Side-chain edits in a minibinder for a rhodanese domain-containing protein

The target is a rhodanese domain-containing protein from Campylobacterota, and the sequence shown may be one domain of it.

Target sequence: MKKTILALLLLGTSLFADLKQAWATPEFMEKNPNINIIDIRTPGEWRETGIVKDSVPIMFFNEQGRYDIPQFIAALDKVVKKGEVFALICRTGSRTGEVSRFLAKDLGYNVIDLKGGIMNMMHMGYKPVKYLK

The starting binder is a helical miniprotein of 87 residues: MDALDELIEAFRELQRELPGDVEVENGEKFVKLLREYRREMKENGPTEELEEEFAKHKRALQAFVRMLRARYEERERRDRRQGRPPR

Structure prediction before any mutation:
Amino acid sequence: MKKTILALLLLGTSLFADLKQAWATPEFMEKNPNINIIDIRTPGEWRETGIVKDSVPIMFFNEQGRYDIPQFIAALDKVVKKGEVFALICRTGSRTGEVSRFLAKDLGYNVIDLKGGIMNMMHMGYKPVKYLK
Amino acid sequence: MDALDELIEAFRELQRELPGDVEVENGEKFVKLLREYRREMKENGPTEELEEEFAKHKRALQAFVRMLRARYEERERRDRRQGRPPR
Repeated sequence: MKKTILALLLLGTSLFADLKQAWATPEFMEKNPNINIIDIRTPGEWRETGIVKDSVPIMFFNEQGRYDIPQFIAALDKVVKKGEVFALICRTGSRTGEVSRFLAKDLGYNVIDLKGGIMNMMHMGYKPVKYLK
Repeated sequence: MDALDELIEAFRELQRELPGDVEVENGEKFVKLLREYRREMKENGPTEELEEEFAKHKRALQAFVRMLRARYEERERRDRRQGRPPR
């Protein structure tokens, strides 16, 4: 009974509850100074542009477009606590749009998709911090 | 057969019809993890952490099965429109 109810609740609760969107802007960061921001780009992209200050780089899609979801979840869970609201950022918002829907609807994470990505931040004059690894 | 075994069997049936799918590769990793969690809970008893990890990875496998089933059904619809026998 409980195992069956858990499976049904998972499918039923993944529709719209945990998916939110906001524009990736300096104002968002100012209003949310303690939010964990996960940068899901590639290491080459982190080195090229830098990253948002205090964001945590955890790649989802490699340069060939492949991914390893269990590995990503393991890394994500070391950073975010159960039930914690966190944000995802990528280059332009395309990757995070796809990934945030999966994390929220299928896995029950409370995630904010940062639309426009780090490119929108930089267009607005934001200067990313250097990624030294 | 319990609910996990039924889910794994549903995955295996679709896996044979849709080889080379990236979601199949991820699904197999979740199957391995789910079996490991089940074995650990059986041998050492469940904990809140183990139950949460099991539930999370089971949800991921269910999502992959749902996606694979949709692809299989779309392929079958396309084949019928073209007059081809089902595989």

The site on the target combines helix residues I69, P70, I73, D77, F102, D106 and L107 with loop residues R66, Y67, D68, K82 and Y109. The binder faces this mix of nonpolar and charged side chains with its second and third helices.

Every structure here, and every gain, loss or tie in binding, is a computational estimate rather than a measurement. Each variant makes one edit to the template, meaning the best design so far, and is compared with it.

1. Does F64->L weaken or strengthen binding to the target? Prediction: it strengthens binding greatly. On helix 3, the binder's F64 rests against target I69 and F102, whereas leucine only grazes I69, and the binder shifts its position. The smaller side chain may let the helix settle more favorably. This variant becomes the template.

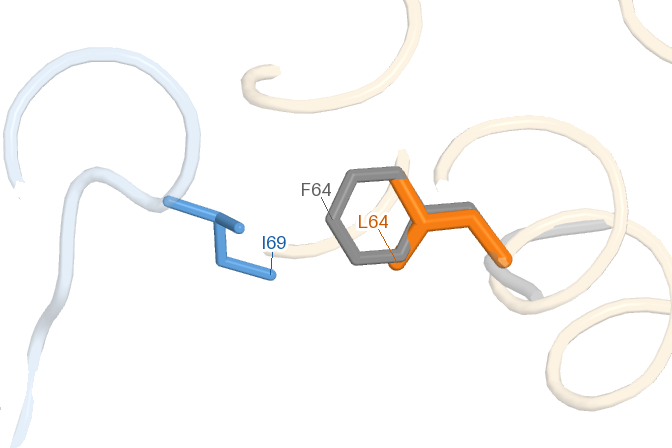
F64->L beside target I69, with the old binder laid onto the new pose; the old side chain is gray, the new one orange and the target's residues blue. Here and below, any dashes link polar atoms that lie close in one sampled model; a bond that most other predictions lack is treated as absent in the text.

2. Is A60->L deleterious to binding? Prediction: yes, severely. The binder's A60, on helix 3, makes only glancing contact with target L107. With leucine there, the binder cannot be placed reliably on the target, which suggests too little room for the larger side chain. The template keeps A60.

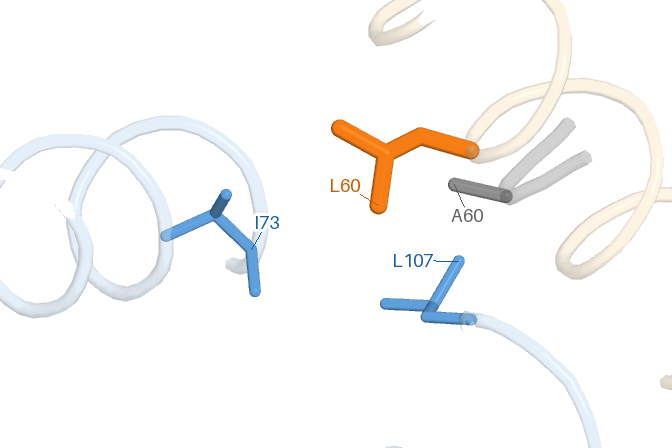
A60->L with target I73 and L107.

3. Were the binder to carry R59->E, how would it fare against the target? Prediction: likely far worse than the template. From helix 3, R59 donates a hydrogen bond to the backbone of target L107; the glutamate variant has no dependable bound arrangement. Glutamate cannot donate that bond and may also be repelled by target D106. R59 stays.

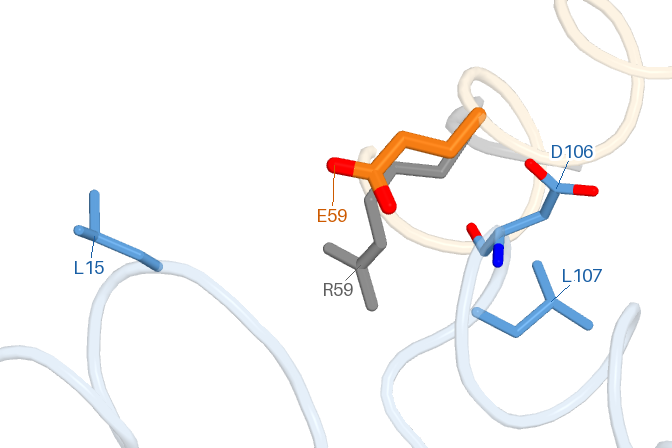
R59->E with target L15, D106 and L107.

4. Would swapping the template for the Y72->R variant improve our binder? Prediction: no, it is a large setback. The binder's Y72, on helix 3, has no lasting contact with the target, yet arginine leaves the binding geometry uncertain. The contacts do not explain this result, and the edit is dropped.

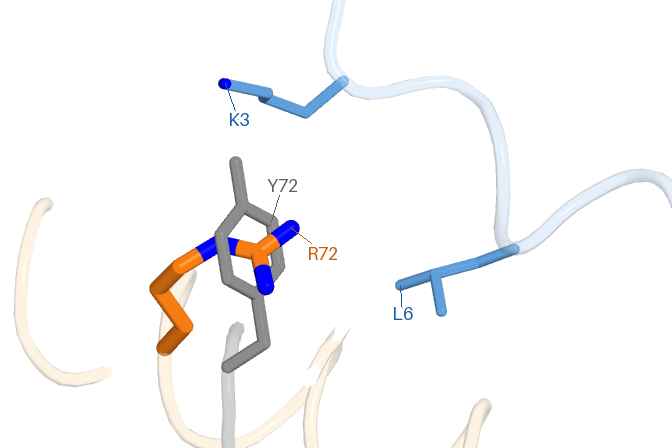
Y72->R with target K3 and L6, the variant laid onto the earlier design's pose.

5. Does F30->V weaken or strengthen binding? Prediction: it strengthens binding by a wide margin. On helix 2, F30 lies against target I69, P70 and I73, while valine keeps only P70. The binder shifts, and its H57, R59 and L64 gain packing against target I73, D106 and I69, respectively. Removing the ring plausibly lets helix 3 come closer. The template now carries V30 and L64.

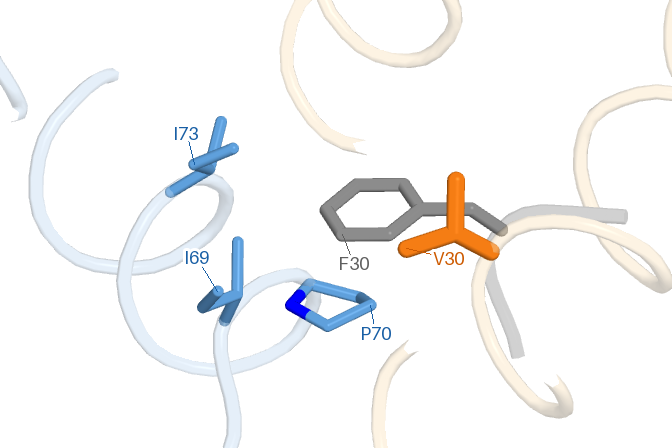
F30->V with target I69, P70 and I73.

6. Is D21->T deleterious to binding? Prediction: no, it is advantageous. Position 21 lies in a binder loop, where aspartate and threonine alike only brush target R66, so the contacts offer no clear reason for the gain. T21 joins the template.

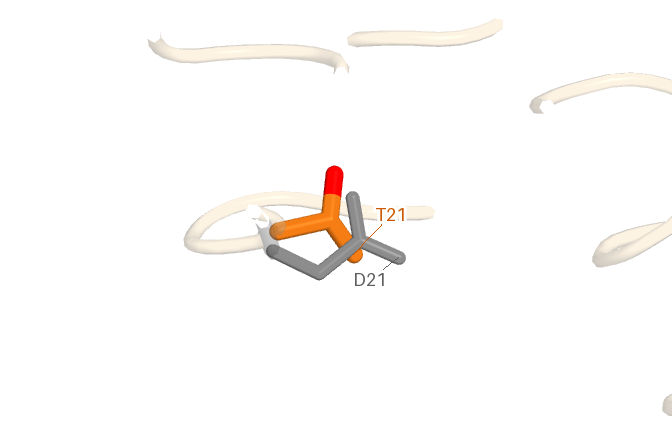
D21->T, with no target residue close enough to be drawn.

7. Were the binder to carry A63->R, how would it fare? Prediction: likely on par with the template. A63, on helix 3, sits against target F102 and D106. Arginine keeps that packing and adds a salt bridge to D106, whose benefit may be offset by the cost of immobilizing a long, well-hydrated side chain. The template keeps A63.

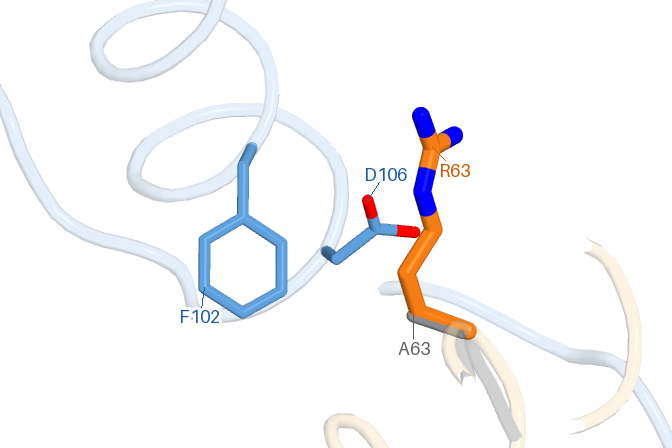
A63->R with target F102 and D106, the old binder laid onto the new pose.

8. Would adopting the A60->F variant improve our binder? Prediction: no, it is a major setback. Where alanine only skims target I69 and L107, phenylalanine presses on I69, P70 and F102. However, binder N26, V30 and K56 lose their packing against target I69, P70 and Y109, respectively. The ring seems to act as a wedge, making its own contacts at the expense of others. A60 stays.

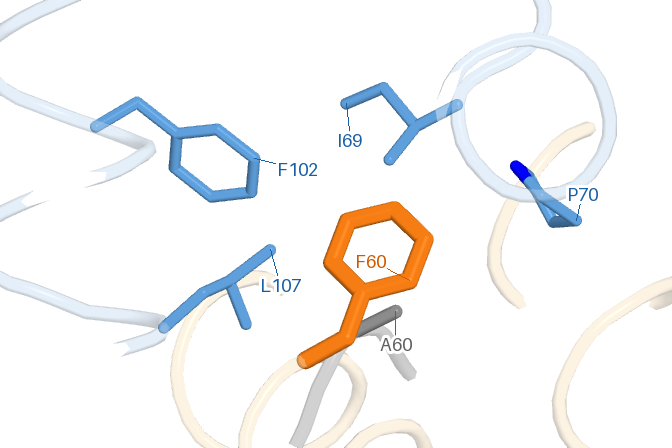
A60->F with target I69, P70, F102 and L107.

9. Does E25->V weaken or strengthen binding? Prediction: neither; it holds about steady. On helix 2, E25 forms a salt bridge with target R66, while valine makes no persistent contact. That bridge apparently contributes little, as is common where water competes for the charges. The template is unchanged.

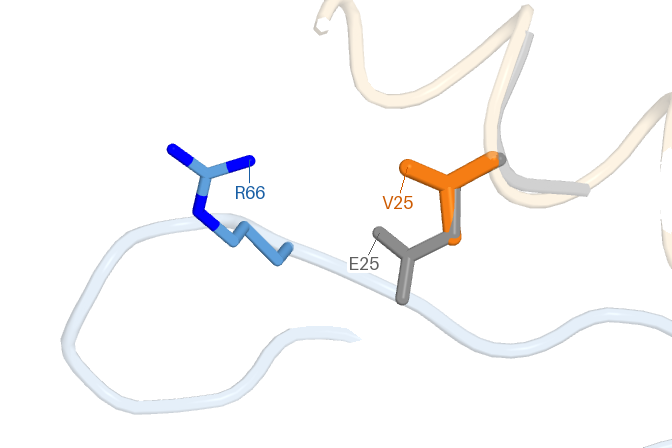
E25->V with target R66.

10. Is V22->F deleterious to binding? Prediction: no, it is roughly neutral. V22, on helix 2, lies against target R66 and Y67, and phenylalanine extends this contact to G65. The target loop seems to accommodate a larger side chain without rewarding it. V22 is retained.

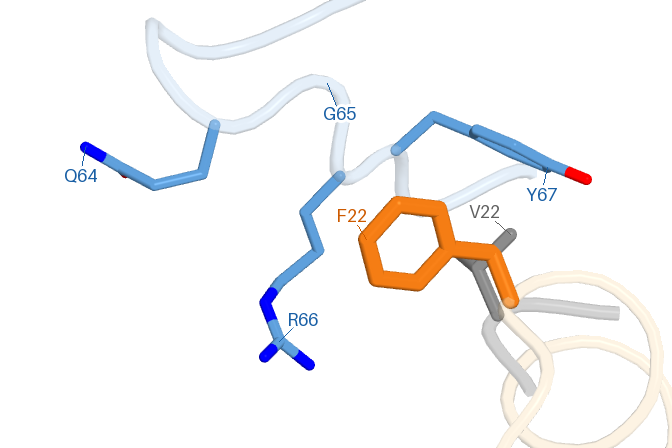
V22->F with target Q64, G65, R66 and Y67.

11. How would a binder carrying K56->I fare? Prediction: likely level with the template. On helix 3, K56 lies along target I73, L107 and Y109, with a salt bridge to D77 and a hydrogen bond to Y109. Isoleucine keeps only the packing, and the bridge from binder E48 to target K82 also disappears. Much of lysine's value here may therefore come from its hydrocarbon stem. The template keeps K56.

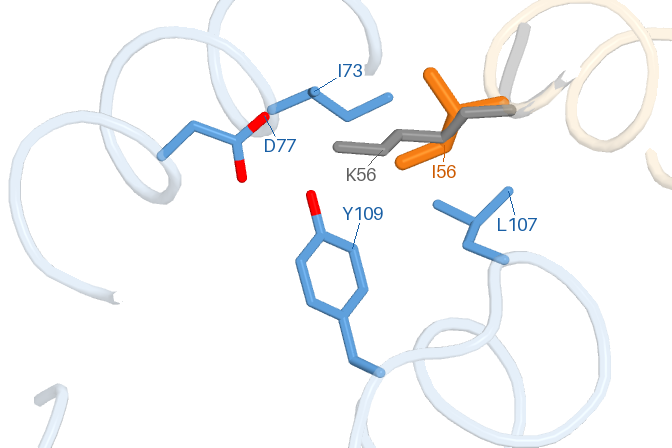
K56->I with target I73, D77, L107 and Y109.

12. Would swapping the template for the E25->D variant be an improvement? Prediction: no, it is a lateral change. The shorter acid still pairs with target R66, though binder E48 loses its bridge to target K82. Together with the valine result, this points to a tolerant position. E25 remains.

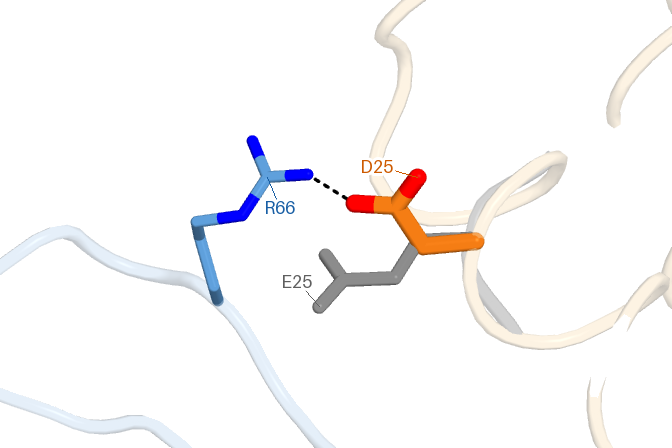
E25->D with target R66, the old binder laid onto the new pose.

13. Does N26->I weaken or strengthen binding? Prediction: it weakens binding sharply. N26, on helix 2, nestles against target Y67 and I69 and hydrogen-bonds to their backbone. With isoleucine, no convincing complex emerges. A branched nonpolar side chain cannot replace those bonds and may leave the target's backbone groups without partners. The edit is dropped.

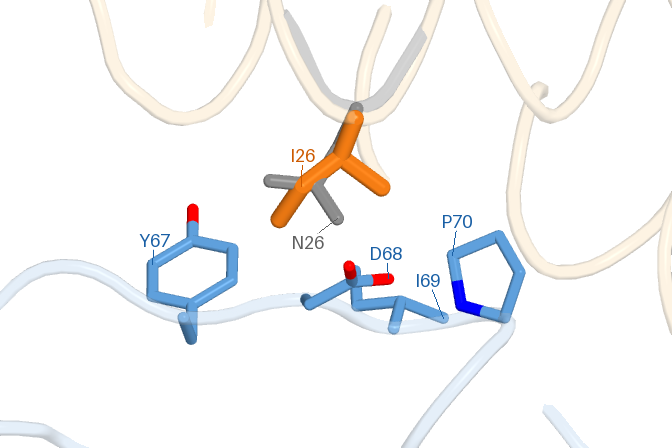
N26->I with target Y67, D68, I69 and P70, the variant laid onto the earlier design's pose.

14. Is N26->Q deleterious to binding? Prediction: yes, though less so than isoleucine. Glutamine preserves the hydrogen bonds to the backbone of target Y67 and I69, but trades packing on I69 for D68, and binder K29 stops packing against target D68. The amide appears to suit this spot, while the extra length disturbs the fit. N26 stays.

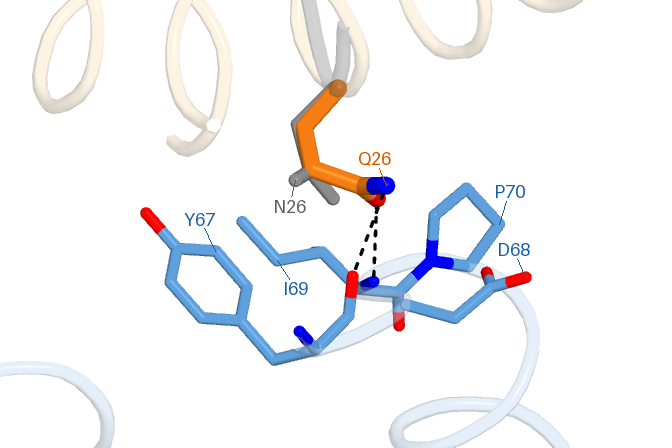
N26->Q with target Y67, D68, I69 and P70, the old binder laid onto the new pose.

15. Were the binder to carry K56->Y, how would it fare? Prediction: likely worse than the template. Tyrosine still meets target L107 and Y109 but gives up I73 and lysine's polar contacts. Binder H57 gains contact with target P70, while binder E48 and E52 lose their bridges to target K82. Since isoleucine is tolerated, the likelier causes are the losses it avoids: the I73 packing and the E52 bridge. K56 is retained.

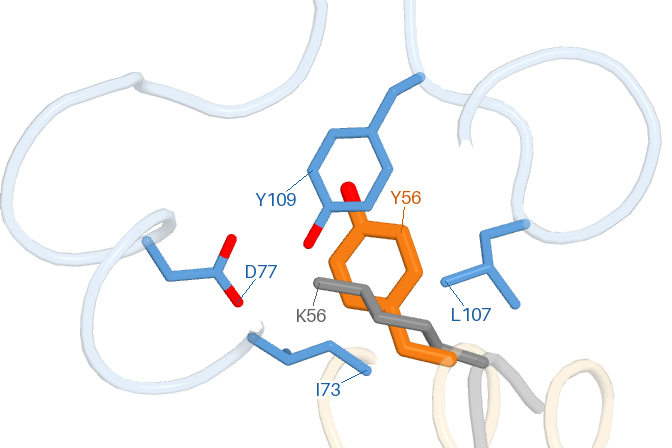
K56->Y with target I73, D77, L107 and Y109.

16. Would adopting the A60->E variant improve our binder? Prediction: no, it is a large setback. Glutamate turns alanine's light touch on target I69 into packing, and the binder shifts. Binder E23 gains a hydrogen bond to target Y67, but N26 loses its packing on target I69, while target K82 loses its bridge to binder E48 and its packing with E52. As with leucine and phenylalanine, size is the probable problem, perhaps compounded by a charge beside nonpolar residues. The template is unchanged.

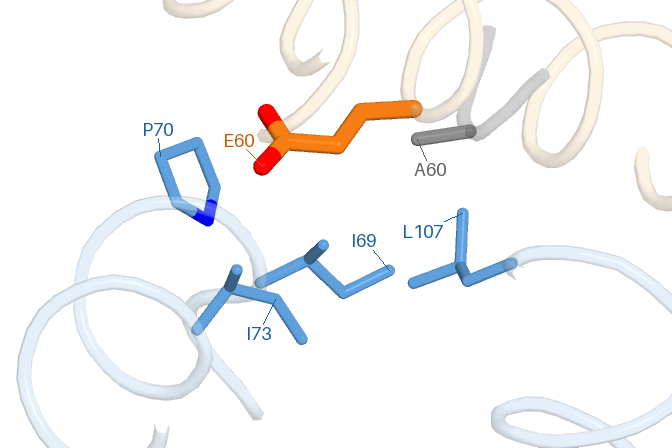
A60->E with target I69, P70, I73 and L107.

The best design overall carries F64->L, F30->V and D21->T. It is predicted to bind far better than the starting binder, and its interface is modelled with confidence.

Final sequence: MDALDELIEAFRELQRELPGTVEVENGEKVVKLLREYRREMKENGPTEELEEEFAKHKRALQALVRMLRARYEERERRDRRQGRPPR

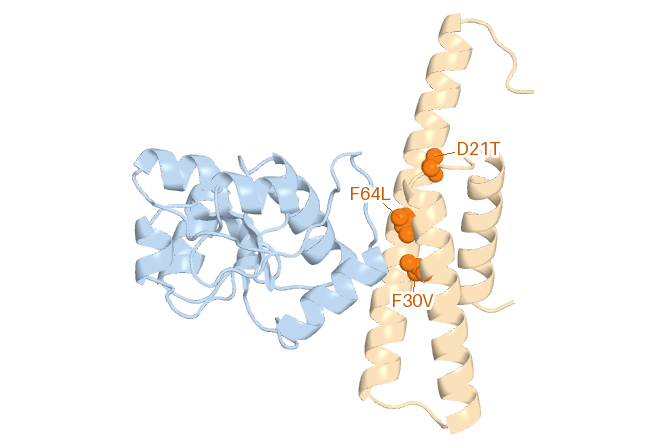
The whole final complex, with the target pale blue, the binder pale orange and the side chains that differ from the start as orange spheres.

For this target, the predictions favor modest side chains opposite the nonpolar patch around its I69, P70 and I73: valine at binder position 30, alanine at 60 and leucine at 64. They also favor hydrogen bonds to the target's backbone, from binder N26 to Y67 and I69, and from binder R59 to D106 and L107. Binder position 56 suits a side chain that lies across target I73, L107 and Y109, as lysine and isoleucine do. Threonine is preferred to aspartate at binder position 21, and tyrosine to arginine at 72, for reasons the contacts leave open.

Binder positions 22, 25 and 63 tolerate the edits tried, and added packing or salt bridges there bring no predicted gain. The predictions argue against phenylalanine at 30 or 64, enlarging A60, lengthening or removing the amide at 26, reversing the charge at 59, and tyrosine at 56.